Target, a bacterial restriction endonuclease domain-containing protein: MQISLRKKRVNMEISQLLVPNYGRNNLEWSIDDNWIMINEFKLPKGWVNKRIDSPLYNKPLTPLLIEIPSGYPNVAPQNFYAEQKLQCGTDFITHYFDRPGSGIPSINKYTEHGWAWLCIHIKAWDNKTNFAKGDNLLTICKLIFDILSDKRNARRNFYG

Starting minibinder: SNVSMEFLKTFPPEVREKIAAIDKDLGDNYVDMSKKEQDEKAAALFQLIAENINDIDHLKELAKAFVAVDLMAPEQAQAIFKKYAAKLEQ

Backbone model:
Amino acid sequence: MQISLRKKRVNMEISQLLVPNYGRNNLEWSIDDNWIMINEFKLPKGWVNKRIDSPLYNKPLTPLLIEIPSGYPNVAPQNFYAEQKLQCGTDFITHYFDRPGSGIPSINKYTEHGWAWLCIHIKAWDNKTNFAKGDNLLTICKLIFDILSDKRNARRNFYG
Amino acid sequence: SNVSMEFLKTFPPEVREKIAAIDKDLGDNYVDMSKKEQDEKAAALFQLIAENINDIDHLKELAKAFVAVDLMAPEQAQAIFKKYAAKLEQ
Repeated sequence: MQISLRKKRVNMEISQLLVPNYGRNNLEWSIDDNWIMINEFKLPKGWVNKRIDSPLYNKPLTPLLIEIPSGYPNVAPQNFYAEQKLQCGTDFITHYFDRPGSGIPSINKYTEHGWAWLCIHIKAWDNKTNFAKGDNLLTICKLIFDILSDKRNARRNFYG
Repeated sequence: SNVSMEFLKTFPPEVREKIAAIDKDLGDNYVDMSKKEQDEKAAALFQLIAENINDIDHLKELAKAFVAVDLMAPEQAQAIFKKYAAKLEQ
């Protein structure tokens, strides 16, 4: 028999950080399958979803998928996915995250099904015992929003 | 990270079943529990494990594990630790 303290930590972060910020009905997850999804993640000004067959078409909204590493919270999340057809002005999100996961099967399964892989390199991961005072799932979501908000960061191919 | 407390395998089967039931309930239902329920069940899990420990080093490991993932406040863990550590000295 084994007790997963990782699963308990992730549950607490969803309950105390993600639900208040994104709404319970906007979240899906499977900690056992290592993912969390915000179904309608709000995009910064200028971004629009151009997937014609999506209910989010022409809205500033995307699903955002976050992979939870097995070493969480000691290991930062490193794989994030959003709609491929996000557009800001004349640019698609893939113009800023222009490193396809070809040759990496776990990434290819997402990018082949309409997801853009957000290759964001986190330079410093400072998780704390009190998760509200350190880096956590919410700080990751806010980082992604901030990167998309600042064209200088989006154009630099941000590696943290 | 996942921390396996290997000493749990030495507990009687009926105790292991009770631990597994609370752990599964927390794993599956935590986000939809009230704050009161969350706190009560986390404390119940800690207490059920602590009362079946026969080795002070395992009790230290339990307290560290629950504090390390913020499942229990350090003060709460210390209070429960002192209670059960005193019983182990008898």

All structures and outcomes here are computed predictions, and none has been tested in the laboratory.

## Round 1

Binder V31 rests against target I14, S15 and W29, while binder D32 forms a salt bridge with target R24. What does V31S+D32E do?

Result: Predicted affinity is much lower, and no reliable binding pose emerges. Serine may give up nonpolar packing, or the longer glutamate may misplace the charge. The starting design remains the current lead.

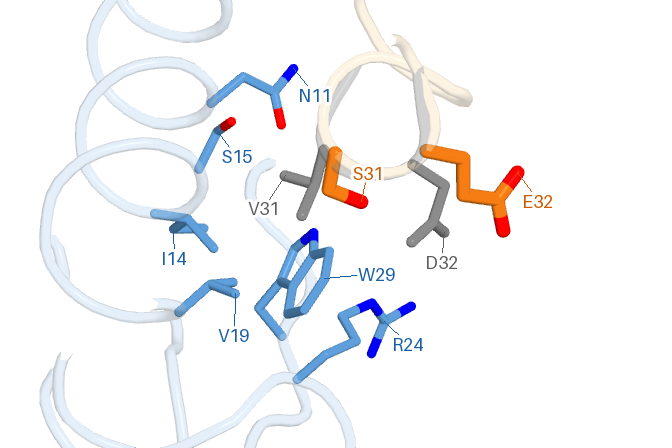
V31S+D32E overlaid on the earlier pose, with old side chains gray, new ones orange, and target residues, including I14, R24 and W29, blue. Throughout, dashed lines are the polar contacts of just the one model drawn; the text follows the consensus of the predictions, so the two can differ.

## Round 2

Binder D28 grazes target K7, and binder Y30 lies across target N11, M12 and S15. How does D28T+Y30A fare?

Result: The pair is computed to be strongly unfavorable, leaving the binder's placement uncertain. Losing the large ring is a plausible cause, though neither change is tested alone.

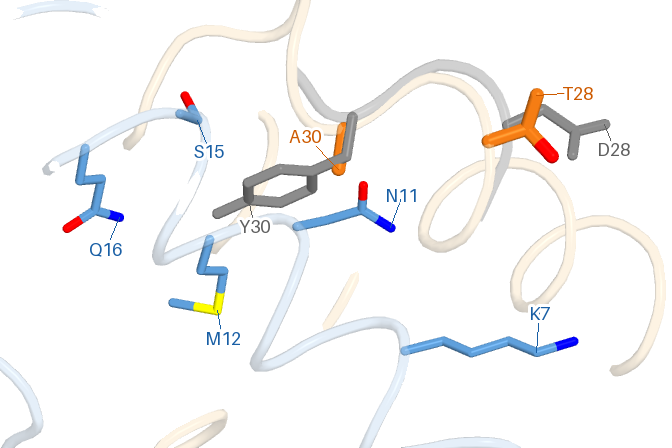
D28T+Y30A beside target K7, N11, M12 and S15.

## Round 3

D23, in the binder's second helix, touches target I3 and pairs with the charge of target K8. What follows from D23M?

Result: Predicted affinity is far lower, with no dependable pose. Methionine offers packing but cannot form a salt bridge, suggesting that the charge matters.

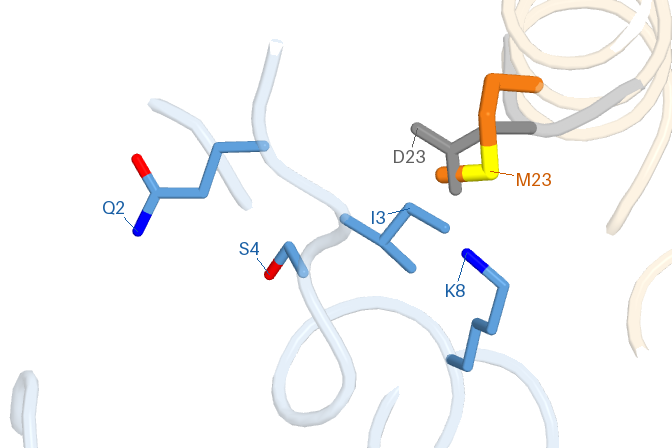
D23M overlaid on the earlier pose, near target I3 and K8.

## Round 4

One turn along, binder G27 hydrogen-bonds through its backbone to target N11. What is the effect of G27D?

Result: Predicted affinity is higher, and this becomes the current lead. The aspartate keeps the backbone bond, leans on target K7 and forms a salt bridge with target K8. A second acid beside these lysines probably outweighs losses elsewhere, including binder L26's bond to target N11.

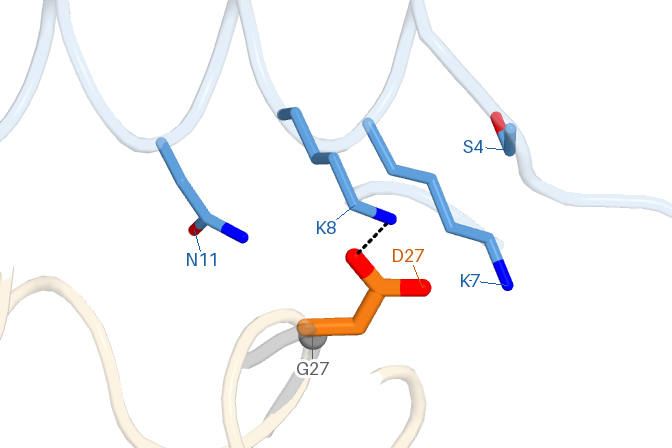
G27D with target K7, K8 and N11.

## Round 5

Binder K9, in the first helix, has no lasting target contact, whereas D27 engages target K7, K8 and N11. How does K9I+D27S compare?

Result: It is computed to be very unfavorable. Binder I9 only brushes target M1, and S27 retains just the backbone bond. The missing salt bridge is the likely cost.

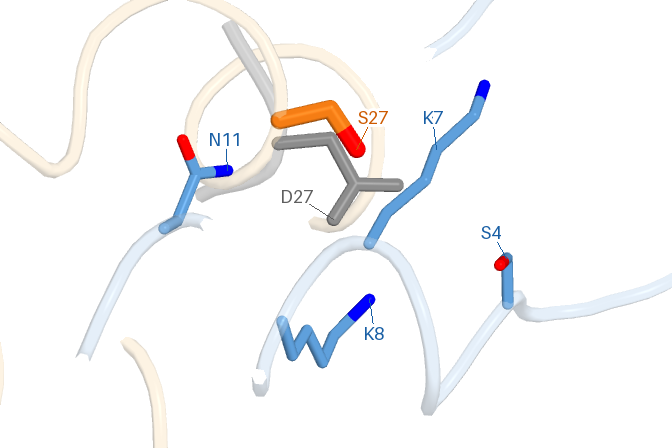
D27S with target K7, K8 and N11.

## Round 6

Binder D23 touches target I3 and now shares target K8 with binder D27. What happens with D23G?

Result: Predicted affinity is much lower. Glycine loses both contacts and may loosen the helix. Since methionine also fares badly here, the acid itself seems important.

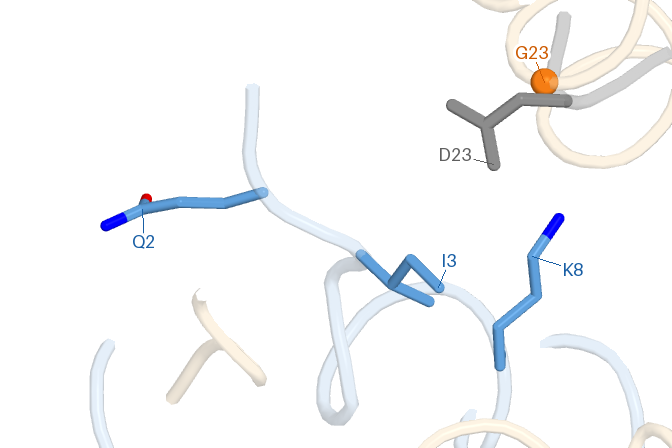
D23G near target Q2, I3 and K8.

## Round 7

R16, early in the binder's second helix, sits against target M1. Does R16Q alter the prediction?

Result: Predicted affinity is essentially unchanged, and the current lead keeps R16. Glutamine also meets target M1, so this contact apparently needs no positive charge.

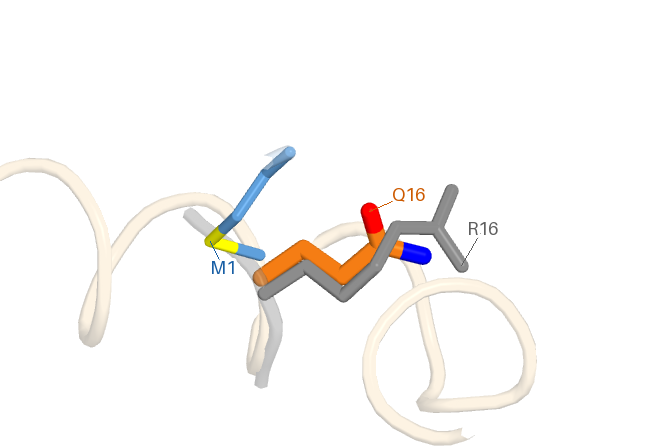
R16Q beside target M1.

## Round 8

Binder R16 contacts target M1, and Q38, in the binder's third helix, hydrogen-bonds to target S15. What comes of R16F+Q38A?

Result: The combination is computed to be unfavorable. Phenylalanine still touches target M1, but alanine cannot supply the side-chain bond to target S15, which may explain the decline.

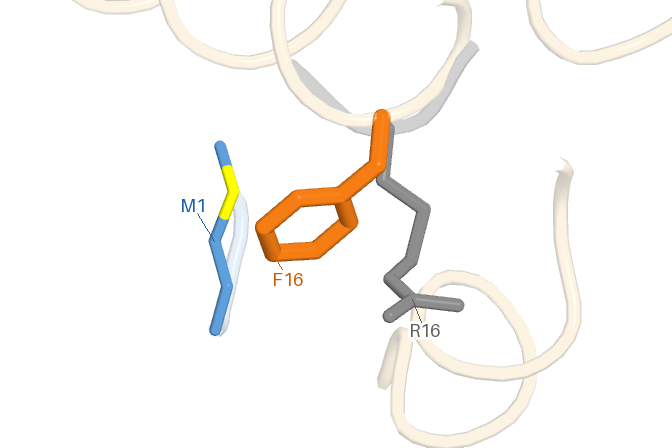
R16F beside target M1.

## Round 9

Binder V31 nestles among target N11, I14, S15 and W29, and binder loop residue L71 meets target K8 and M12. How does V31F+L71I turn out?

Result: Predicted affinity is far lower. Both positions keep their partners, but binder D27, D32 and Q38 lose polar links to target N11, R24 and S15, respectively. The bulkier ring or the altered branching may shift the binder.

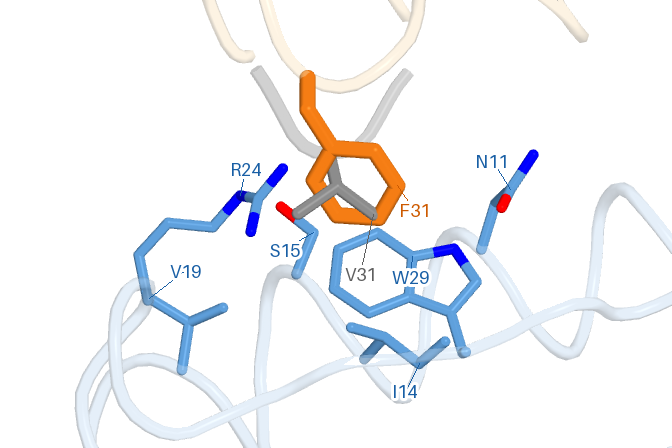
V31F among target N11, I14, S15 and W29.

## Round 10

Binder I22 makes no persistent target contact, while binder loop residue D70 lies against target T129, N130 and F131. What does I22L+D70G bring?

Result: The pair is computed to be favorable and joins the current lead. L22 stays off the interface, and G70 only skims target R9, M12 and T129. The contacts do not explain the gain; glycine might relax the loop, or leucine improve internal packing.

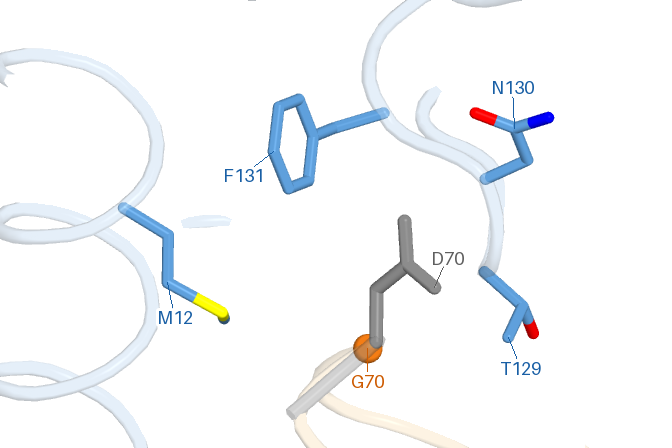
D70G near target M12, T129, N130 and F131.

## Round 11

Binder R16 touches target M1, and binder Y30 covers target N11, M12 and S15. Where does R16Q+Y30F land?

Result: Predicted affinity is higher, and both changes are carried forward. Q16 hydrogen-bonds to the backbone of target M1, while F30 keeps the ring's contacts. Because R16Q alone is neutral in round 7, removing the hydroxyl near nonpolar target M12 may be what helps, though the changes could cooperate.

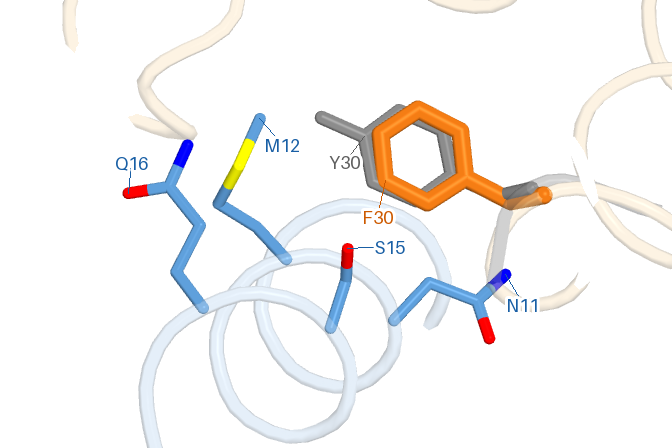
Y30F against target N11, M12 and S15.

## Round 12

Binder V31 contacts target I14, S15 and W29, and binder G70 lightly meets target M12 and F131. What about V31I+G70R?

Result: This is computed to be strongly unfavorable. Isoleucine trades target I14 for R24, arginine reaches target P73, and binder F30 loses target M12. Added bulk at either position may disturb the fit.

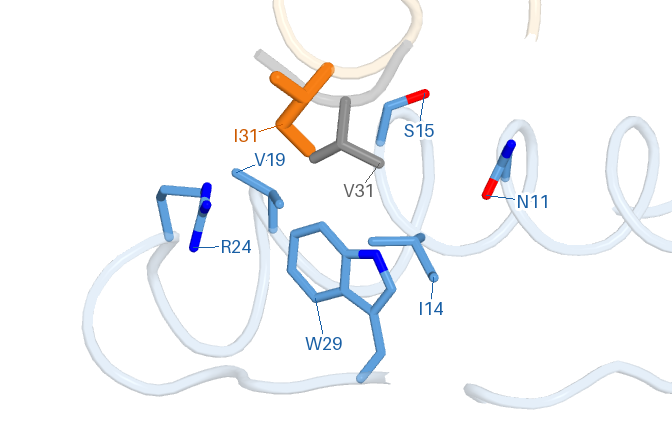
V31I with target I14, S15, R24 and W29.

## Round 13

Binder D27 engages target K7, K8 and N11, while V69, in the binder's fourth helix, presses on target L5, K8 and R9. How does D27G+V69I fare?

Result: Predicted affinity is much lower. Glycine keeps only the backbone bond, and isoleucine retains target L5 and bonds to R9 through its backbone. Both lose target K8, which a new salt bridge from binder D28 to target K7 apparently cannot offset.

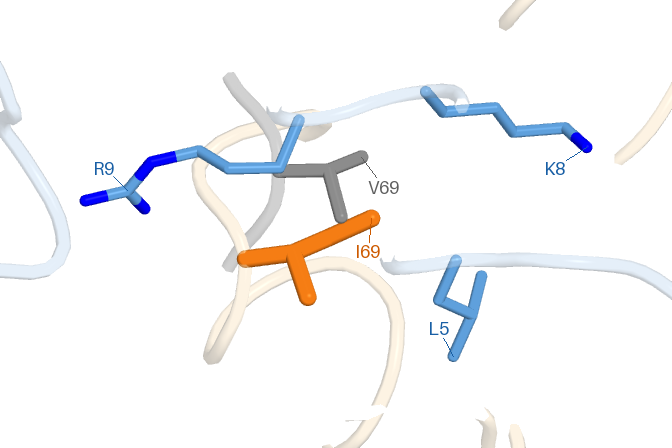
V69I beside target L5, K8 and R9.

## Round 14

Binder V31 sits on target I14, S15 and W29, and the backbone of binder A68 hydrogen-bonds to target R9. What does V31L+A68T do?

Result: The changes are computed to be highly unfavorable. Leucine keeps the same partners, but threonine loses the bond and merely grazes target R9 and T129. Its branched side chain may suit the helix poorly, or leucine may fit less snugly.

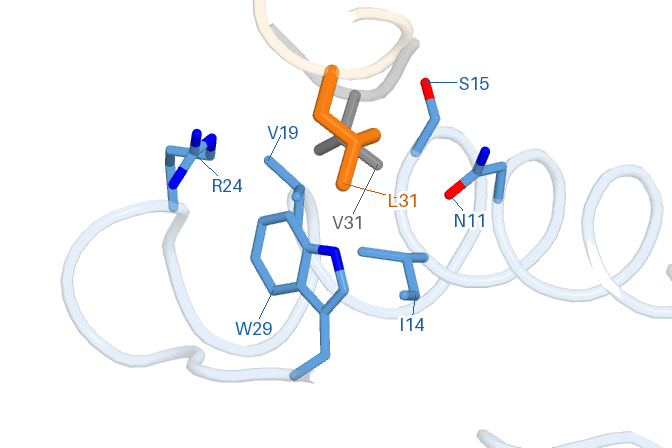
V31L among target I14, S15 and W29.

## Round 15

N2, in the binder's opening loop, brushes target I3 through R6 and S70. What is the effect of N2E?

Result: The change is computed to be neutral and is not kept. Glutamate makes only glancing contact with target I3 and S4, suggesting a peripheral position.

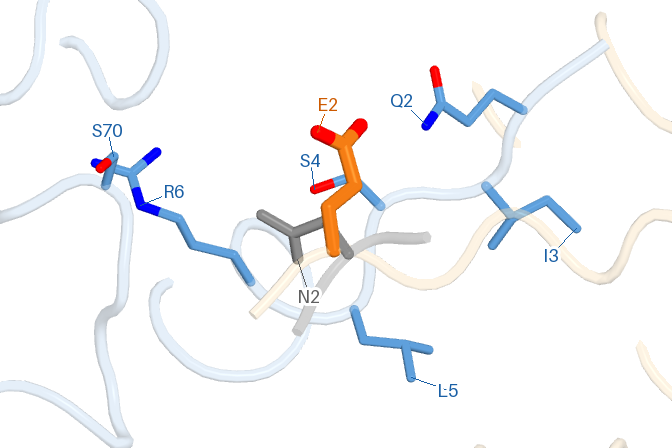
N2E near target I3, S4, R6 and S70.

## Round 16

In the same loop, binder M5 rests on target I3. How does M5I compare?

Result: Predicted affinity is about the same, so the current lead stands. Isoleucine only skims target M1, but binder V3 gains contact with target L5, perhaps compensating.

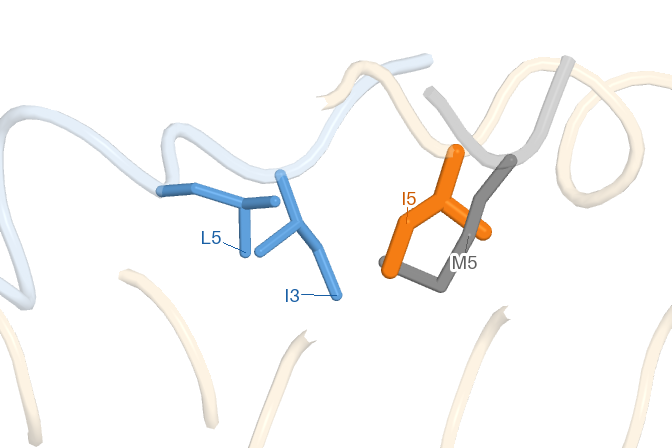
M5I near target I3 and L5.

## What the predictions favor

The best design comes from round 11 and carries R16Q+I22L+G27D+Y30F+D70G, with much higher predicted affinity than the start.

Final sequence: SNVSMEFLKTFPPEVQEKIAALDKDLDDNFVDMSKKEQDEKAAALFQLIAENINDIDHLKELAKAFVAVGLMAPEQAQAIFKKYAAKLEQ

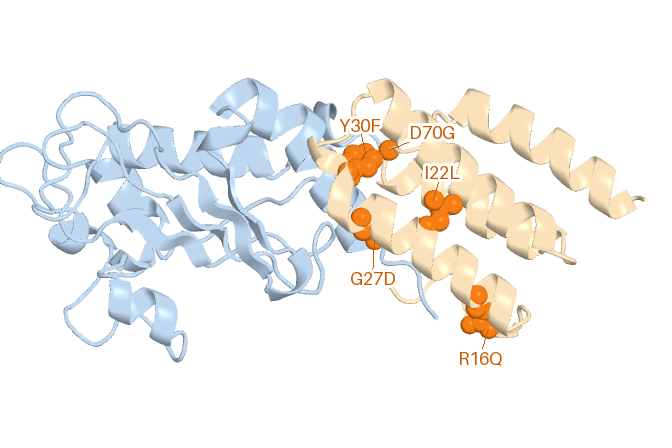
The final complex, with the target pale blue, the binder pale orange and side chains that differ from the start as orange spheres.

The binder's second helix carries much of the modelled interface. The predictions favor aspartates at 23 and 27 to pair with target K8, the lesson best supported by single changes. Paired changes suggest an aromatic ring at 30 against target M12 and a compact valine at 31 against target I14 and W29. The favored designs also keep binder D32 and Q38 as polar partners for target R24 and S15, and nonpolar V69 and L71 against target L5 and M12.

Binder positions 2, 5 and 16 tolerate the single changes tried. The predictions argue against removing either acid near target K8 and, less certainly, against losing the ring at 30, resizing V31, dropping the hydrogen bonds from Q38 or A68, or replacing glycine at 70 with bulky arginine.